A binder for this site must cover a patch of nonpolar side chains while also accommodating the charged and polar groups around it. The site belongs to an NAD-dependent epimerase/dehydratase family protein from Actinocatenispora rupis, and the binder is a 94-residue minibinder. All structures and binding outcomes described here come from computation, not from experiment.

Target sequence: MPGPLWSEDAPLPIASPGWIPAAKKATEAYAAASGVDAVSVRLAAIWGPLGRPDSPFVALPRLVHGAARGTVPDRPAYAEDGIDLCHVEDCARGIALVQTAERLAHRTYNVGGGRVVRDAEVADAIRAARPDAALPLLAGRTPGAPDADAHLDLGRITADTGYRPVHDIRPRIAAYLDWLDGHPR

Starting binder: MSKKDRSMSAVMFGNEGLLRAIVDGELVIYAFEVDDDGKVTMDEPVAKIPKEEVLEALDEAEEAVEEEVEDPDEAMALLLYYKVARYLAKKYLS

The predicted pose of the binder on its target:
Amino acid sequence: MPGPLWSEDAPLPIASPGWIPAAKKATEAYAAASGVDAVSVRLAAIWGPLGRPDSPFVALPRLVHGAARGTVPDRPAYAEDGIDLCHVEDCARGIALVQTAERLAHRTYNVGGGRVVRDAEVADAIRAARPDAALPLLAGRTPGAPDADAHLDLGRITADTGYRPVHDIRPRIAAYLDWLDGHPR
Amino acid sequence: MSKKDRSMSAVMFGNEGLLRAIVDGELVIYAFEVDDDGKVTMDEPVAKIPKEEVLEALDEAEEAVEEEVEDPDEAMALLLYYKVARYLAKKYLS
Repeated sequence: MPGPLWSEDAPLPIASPGWIPAAKKATEAYAAASGVDAVSVRLAAIWGPLGRPDSPFVALPRLVHGAARGTVPDRPAYAEDGIDLCHVEDCARGIALVQTAERLAHRTYNVGGGRVVRDAEVADAIRAARPDAALPLLAGRTPGAPDADAHLDLGRITADTGYRPVHDIRPRIAAYLDWLDGHPR
Repeated sequence: MSKKDRSMSAVMFGNEGLLRAIVDGELVIYAFEVDDDGKVTMDEPVAKIPKEEVLEALDEAEEAVEEEVEDPDEAMALLLYYKVARYLAKKYLS
């Protein structure tokens, strides 16, 4: 069953760094000064090769980097924990589609992965690429965790641009591990 | 076919940043600053860059992010900014 849905009107549940609100302010200010029609995006948790290896909020980088190093991450991951993950290539494509759409009914759009990805799924993807990886997951969910089950509602962006996420976690994790082989971290 | 003026995005480094827009088929980059009250000031465009130069510059920019940007959160923000620009260039060049 999919988790709860976050509309563009909901408070920001963003795992991303705080610079996104500042970039939004700059875009809005430029639009006001220049007369250019501006639009804002809200992003789910972005992931990909240059992401933070030791993220306190997202288990995926810790598990991937640990597998690449042959180590076990210090912070445990819980099999049933999850977050809306949006691969950087999907994020970029979604933003570009919004920027170039012939017609937009709105001026704020969610860009996300379209579902909650569980840490068990991340571990399965890593094992498919690296069968020998030590991937210790605790059963259940992190005790007292915030409502990390929510994912962004993509109804607006799909209706107005045709965006849908296309980068499946299994092939993208395999590519991330391959990239780390050439860029140890 | 002419391009729409609303093709733009921004990235920040502290209180300064770059705003990218596509105007008449060319990438235009503006430097901007944000003061303590949240007011944005912008200068004349830093550059108008032909498409071919954009692709070359983006290759160099992504390499620089990988090599020079120590903060991973800043690195991801810059990478996203450059990948959006690359997506636009590839989509409208091919």

Initially, the binder's second helix lays Met76, Leu79, Leu80 and Val84 against a target surface that includes Ile46, Leu50, Val88, Ala92 and Ile95. Binder Asp71 and Asp73 form salt bridges with target Arg52, and binder Lys83 with target Glu89. Each design applies replacements to the running best, beginning with this binder.

## Design 1

The combination D5E, F32Q, E66Q and M76R seems to hurt predicted binding. The variant has no reliable docked arrangement, so its contacts are unknown. Binder Met76 originally rests against target Ile46, Gly48 and Val88, and binder Glu66 against target Leu50 and Trp179. Burying arginine's charge is a plausible cause, although no replacement is isolated.

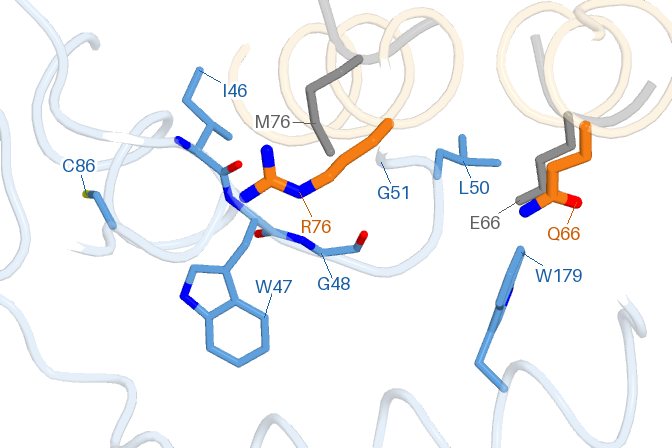
M76R and E66Q overlaid on the earlier pose near target Ile46, Leu50 and Trp179, with old side chains gray, new ones orange and target residues blue. Throughout, dashed lines are the polar contacts of just the one model drawn; only those that persist from model to model count as bonds in the text.

## Design 2

R20Y registers a large predicted affinity gain and is carried forward. On the binder's second strand, arginine and tyrosine alike only graze target Gln99. The binder repositions, bringing its Met76 onto target Leu50 and its Lys91 onto target Thr100. The benefit may be indirect, since the local contacts do not explain it.

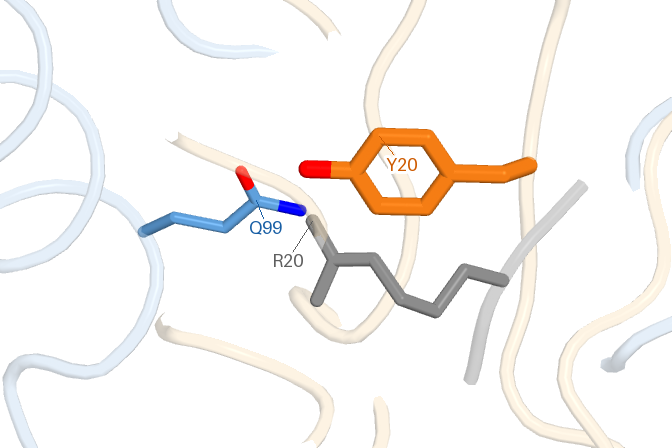
R20Y beside target Gln99.

## Design 3

With R6K, M8E, G38V and E66K, the binder is expected to bind less strongly than the running best. In the first helix, Lys66 still lies against target Leu50 and Trp179, but binder positions 65 and 66 lose their backbone hydrogen bonds to target Arg185. New packing, of binder Val38 on target Ala29 and binder Met76 on target Trp47, apparently fails to compensate.

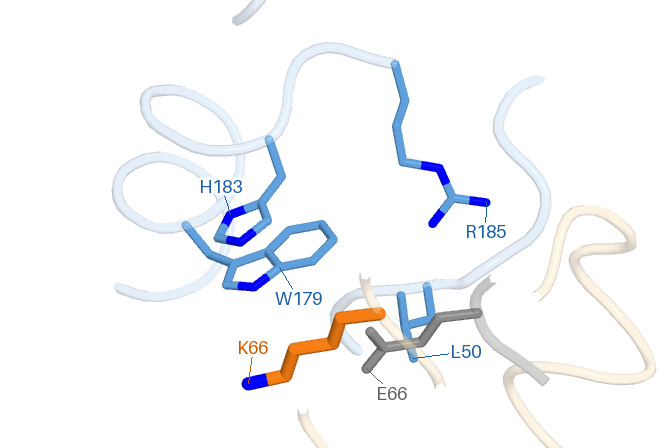
E66K among target Leu50, Trp179, His183 and Arg185.

## Design 4

For D73Q, modelled binding shows a loss relative to the running best. Binder Asp73, early in the second helix, pairs with target Arg52, whereas neutral glutamine only brushes target Gly18. As the pose moves, binder Asp71 also loses its bridge to that arginine, and binder Val40 leaves target Tyr30. The negative charge probably anchors this end of the helix.

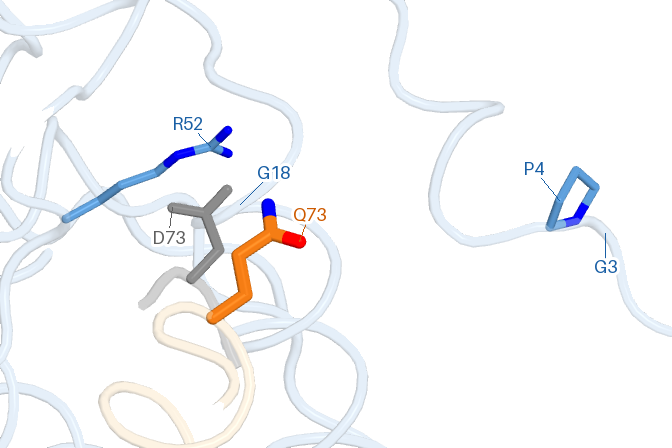
D73Q with target Gly18 and Arg52.

## Design 5

D73F appears to weaken computed binding. Phenylalanine finds no lasting partner, the binder shifts, and the salt bridges to target Arg52 disappear again. Since polar and aromatic replacements both fall short, the missing carboxylate is the likely common cause.

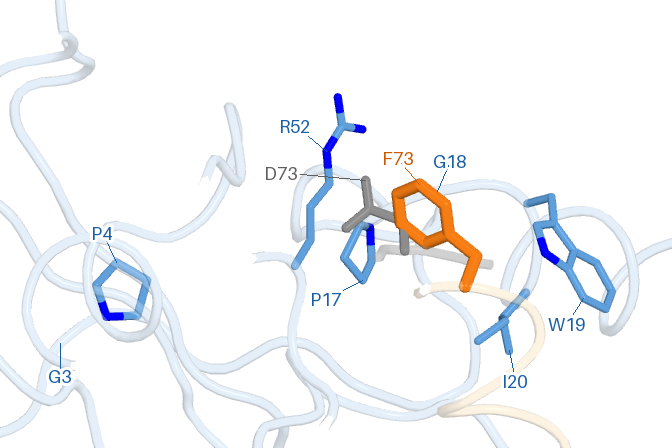
D73F near target Trp19, Ile20 and Arg52.

## Design 6

S9F with V84A is flagged for a predicted affinity loss. On the binder's first strand, Phe9 reaches target Ile95, while the shortened Ala84 keeps target Ala92 but gives up Ile95 and Ala96. In the altered pose, binder Tyr20 gains a hydrogen bond to target Gln99, but binder Met76 leaves target Leu50. Thinner helix packing may outweigh the new strand contacts.

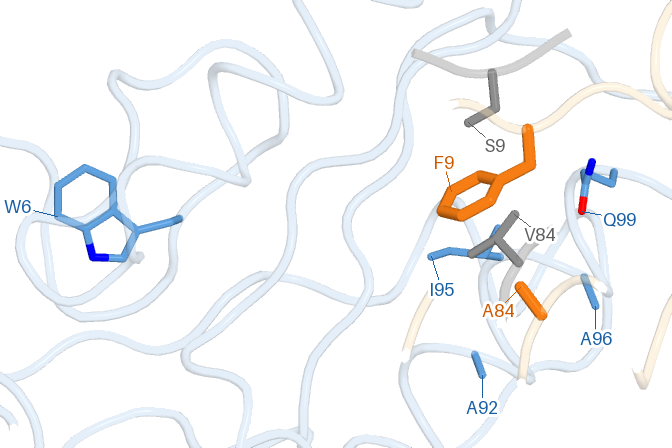
V84A and S9F around target Ala92, Ile95, Ala96 and Gln99.

## Design 7

If the binder takes P72Q and A77F, it is predicted to bind less strongly. Both second-helix replacements add packing, Gln72 with target Pro53 and Phe77 with target Ile20, yet binder Asp71 loses its bridge to target Arg52. Proline's rigidity may help position that aspartate, though the paired replacements leave this unresolved.

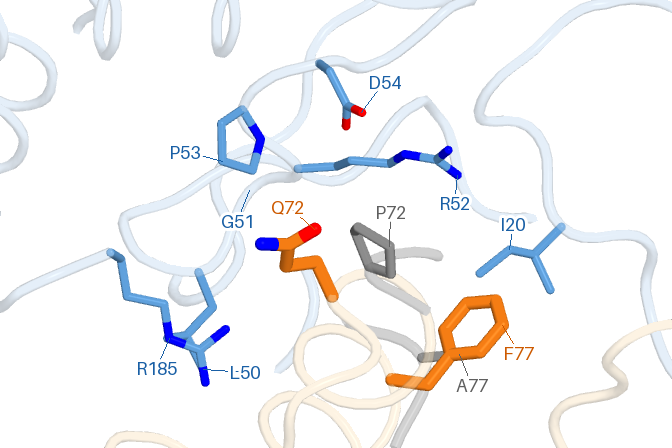
P72Q and A77F with target Ile20, Arg52 and Pro53.

## Design 8

Computed binding for the A10G, V84A, L88H and Y92T variant shows a gain over the running best, and all four replacements are carried forward. In a shifted pose, binder Ala84 contacts target Ala92 and Ile95. Binder His88 settles against target Thr100, which leucine only skimmed, while Thr92 largely withdraws from it. Binder Gly10 lightly touches target Ala26.

Binder Tyr87 also gains a hydrogen bond to target Glu89, although some contacts with target Leu50, Val88 and Arg185 lapse. Smaller side chains may let the helix reseat, but no single replacement can be credited.

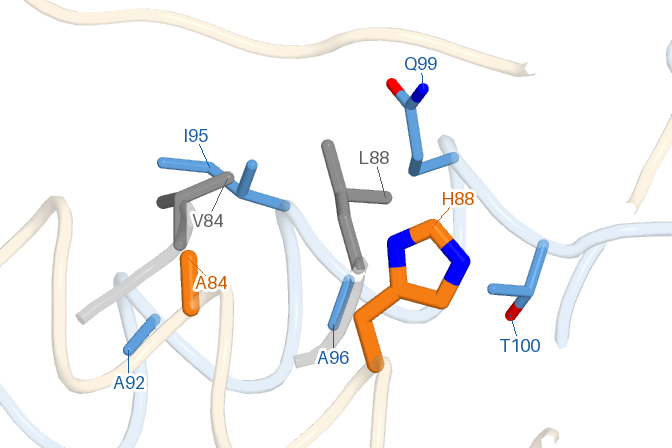
V84A and L88H facing target Ala92, Ile95, Gln99 and Thr100.

## Design 9

Together, M8Y, M42F, L79G and L80Q seem to damage predicted binding severely. No dependable bound pose emerges. In the running best, binder Leu79 covers target Leu50, and binder Leu80 nests among target Val88, Cys91, Ala92 and Ile95. Glycine removes a side chain and tends to destabilize helices, while glutamine brings a polar amide to a nonpolar surface. These are the likeliest causes, though the other replacements may contribute.

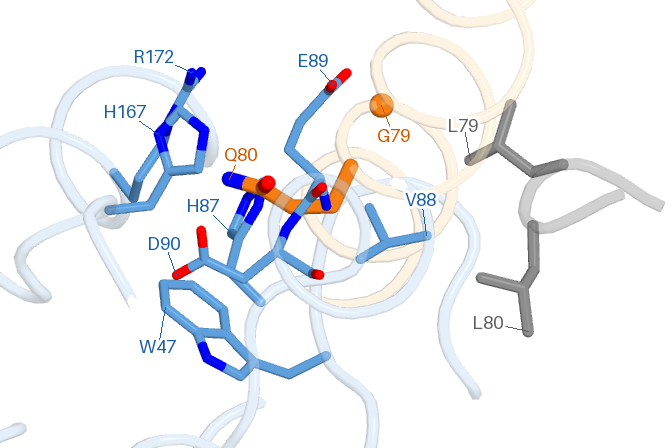
L80Q and L79G overlaid on the earlier pose, with target Trp47, Val88 and Glu89.

## Design 10

K4E, M8E, E66K and H88D register as roughly neutral for predicted affinity and are not kept. Binder positions 8 and 66 lose backbone hydrogen bonds to target Gln99 and Arg185, respectively, while Asp88 stays against target Thr100. New contacts from the binder's N-terminus to target Val39, Thr100 and Leu104 may offset these losses.

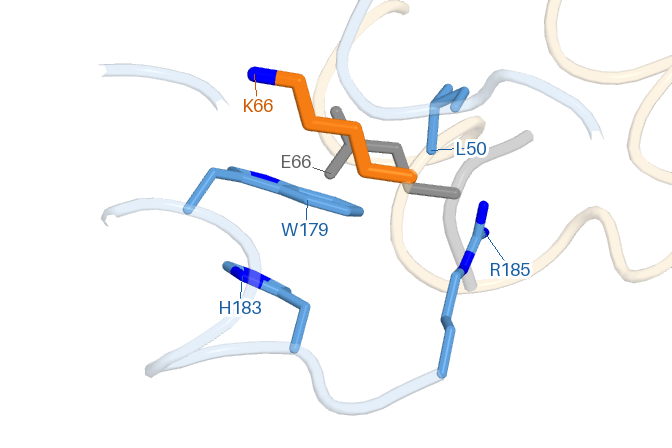
E66K beside target Leu50, Trp179 and Arg185.

## Design 11

With S9F and A31S, the binder is expected to bind more strongly, and both are carried forward. Where Ser9 only grazed the target, Phe9 packs against target Trp19 and Ile95, suitable partners for an aromatic ring. Binder Leu79 gains target Val88, Leu80 gains target Ile46, and His88 hydrogen-bonds to target Gln99 as Met8 loses its bond there.

Binder position 31 makes no stable contact before or after, so Phe9 is the likelier contributor, though it is not isolated. S9F with V84A fares worse in design 6, suggesting that the surrounding sequence matters.

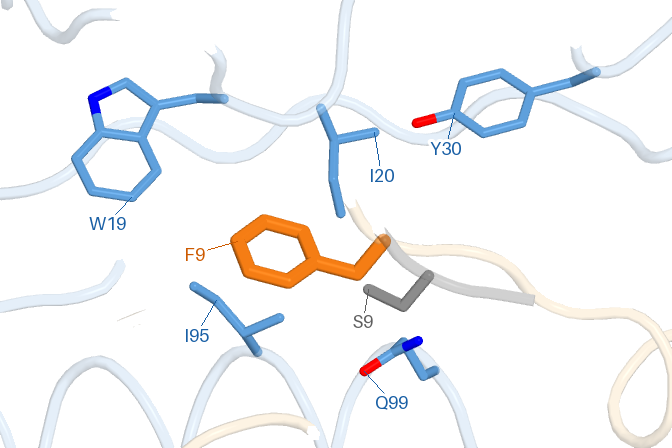
S9F with target Trp19, Ile95 and Gln99.

## Design 12

For K91L, modelled binding is at parity with the running best, which stands. Late in the binder's second helix, leucine gives up lysine's hydrogen bond to target Thr100 and extends its packing to target Ala96 and Leu97. The polar loss and nonpolar gain plausibly cancel.

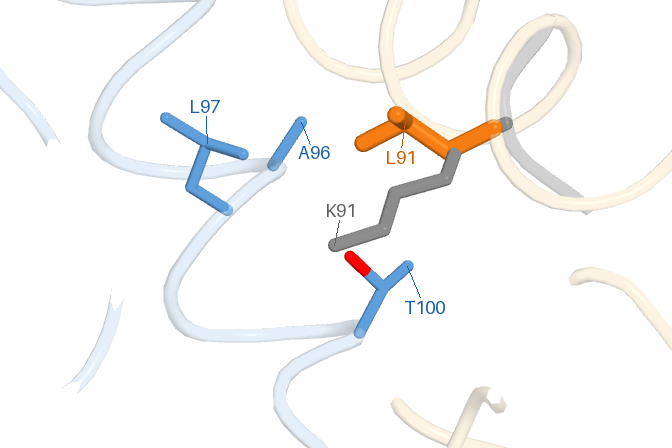
K91L against target Ala96, Leu97 and Thr100.

## Design 13

A84F seems to hurt predicted binding. Phenylalanine touches target Ala92 and Ile95 just as alanine does, but the pose changes. Binder Phe9 leaves target Ile95, and binder Tyr20 and His88 lose their hydrogen bonds to target Gln99. The bulky ring probably wedges apart closely fitting surfaces.

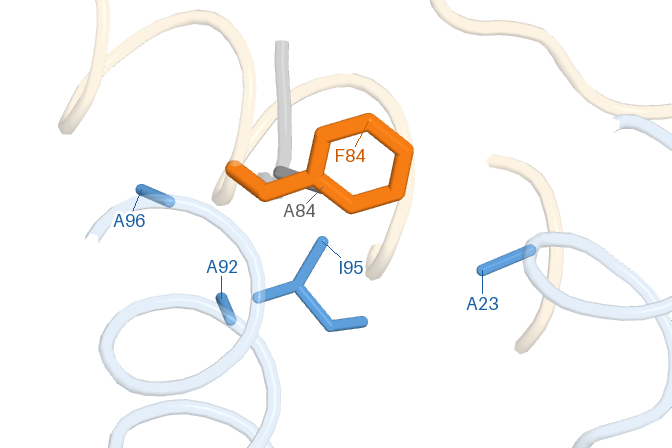
A84F beside target Ala92, Ile95 and Ala96.

## Design 14

G10A, M42I, E63K and Y81W signal little change in predicted affinity and are not adopted. None of these binder positions holds a lasting target contact with either side chain, which may explain the tolerance even though the pose moves.

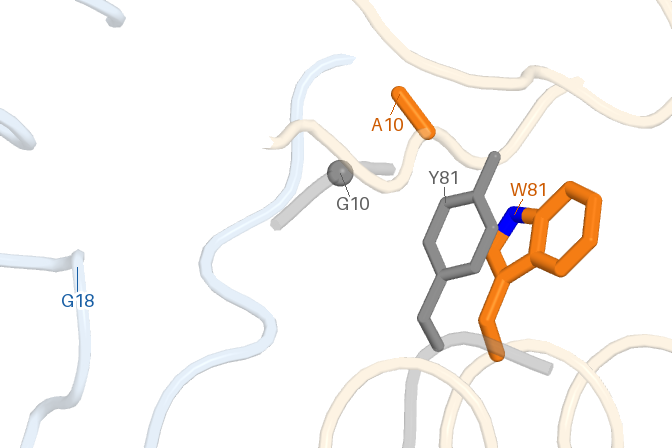
G10A and Y81W with target Gly18.

## Design 15

If the binder takes R6E, it is predicted to bind about as strongly, and the running best stays. Arg6, in a binder loop, only brushes target Val36, and glutamate has no regular partner in the shifted pose. Charge appears to matter little here.

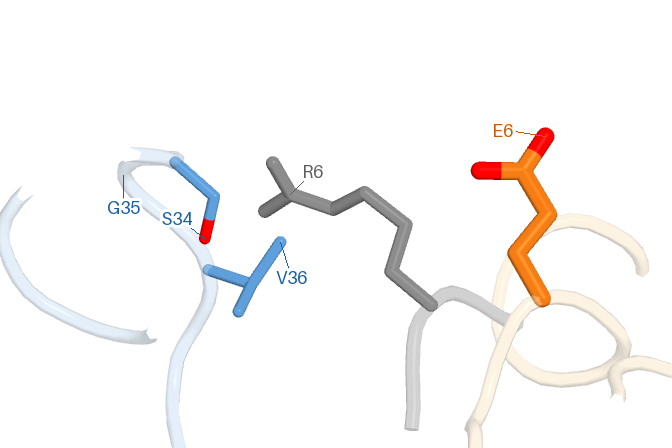
R6E near target Ser34, Gly35 and Val36.

## Design 16

Computed binding for G10S with E66R shows a loss relative to the running best. Binder Ser10 scarcely reaches target Ala26. Binder Arg66 remains against target Leu50 and Trp179 but loses the backbone hydrogen bond to target Arg185. Repulsion between the arginines is plausible, although neither replacement is tested alone, and design 10 accommodates a positive charge here.

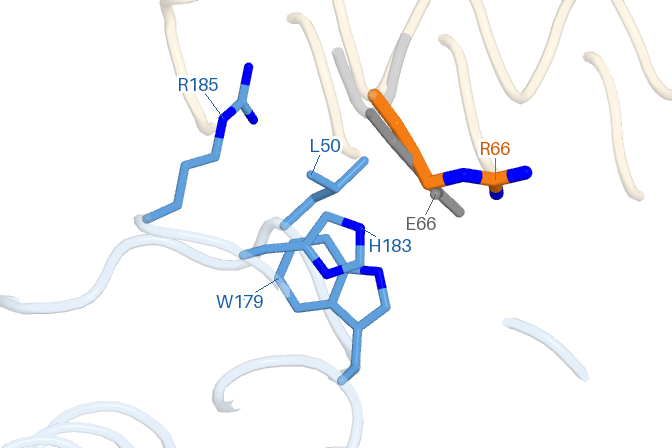
E66R among target Leu50, Trp179, His183 and Arg185.

## Design 17

The set M12L, Y20N, V40Y and M42W seems not to matter for predicted binding and is not kept. On the binder's fourth strand, Tyr40 lies against target Tyr30 and hydrogen-bonds to its backbone. As the pose shifts, binder Asn20 lacks tyrosine's hydrogen bond to target Gln99, and binder Leu79 leaves target Val88. Gains and losses apparently balance.

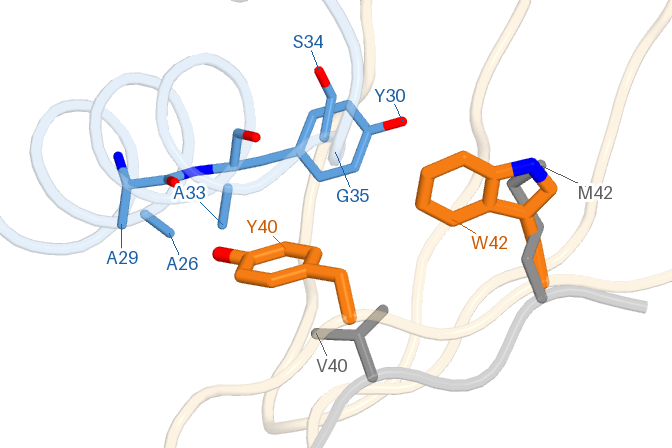
V40Y and M42W near target Ala29, Tyr30 and Ala33, with the old binder overlaid on the new pose.

## The best design and what the target favors

Design 11 is the overall best, with predicted binding far better than at the start and a confidently modelled interface. It carries S9F, A10G, R20Y, A31S, V84A, L88H and Y92T.

Final binder: MSKKDRSMFGVMFGNEGLLYAIVDGELVIYSFEVDDDGKVTMDEPVAKIPKEEVLEALDEAEEAVEEEVEDPDEAMALLLYYKAARYHAKKTLS

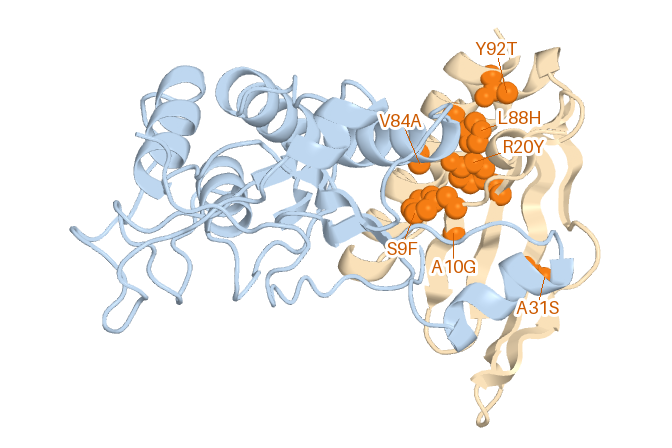
The final complex, with the target pale blue, the binder pale orange and side chains that differ from the start as orange spheres.

The predictions favor a nonpolar helix face, with binder Met76, Leu79 and Leu80 covering target Ile46, Leu50, Val88 and Ile95. In the final context, a small Ala84 and an aromatic Phe9 complete this patch. Tyrosine is strongly preferred to arginine at binder position 20, for reasons the contacts leave unclear.

Around this core, the predictions favor complementary polar groups: binder Asp71 and Asp73 at target Arg52, Lys83 and Tyr87 at target Glu89, and Tyr20 and His88 at target Gln99. Glutamate is the safest choice at binder position 66, near target Arg185.

The clearest changes to avoid are removing the charge at binder position 73 and placing a bulky ring at 84. Combined replacements also argue against charged or polar side chains at 76 and 80, and against glycine at 79.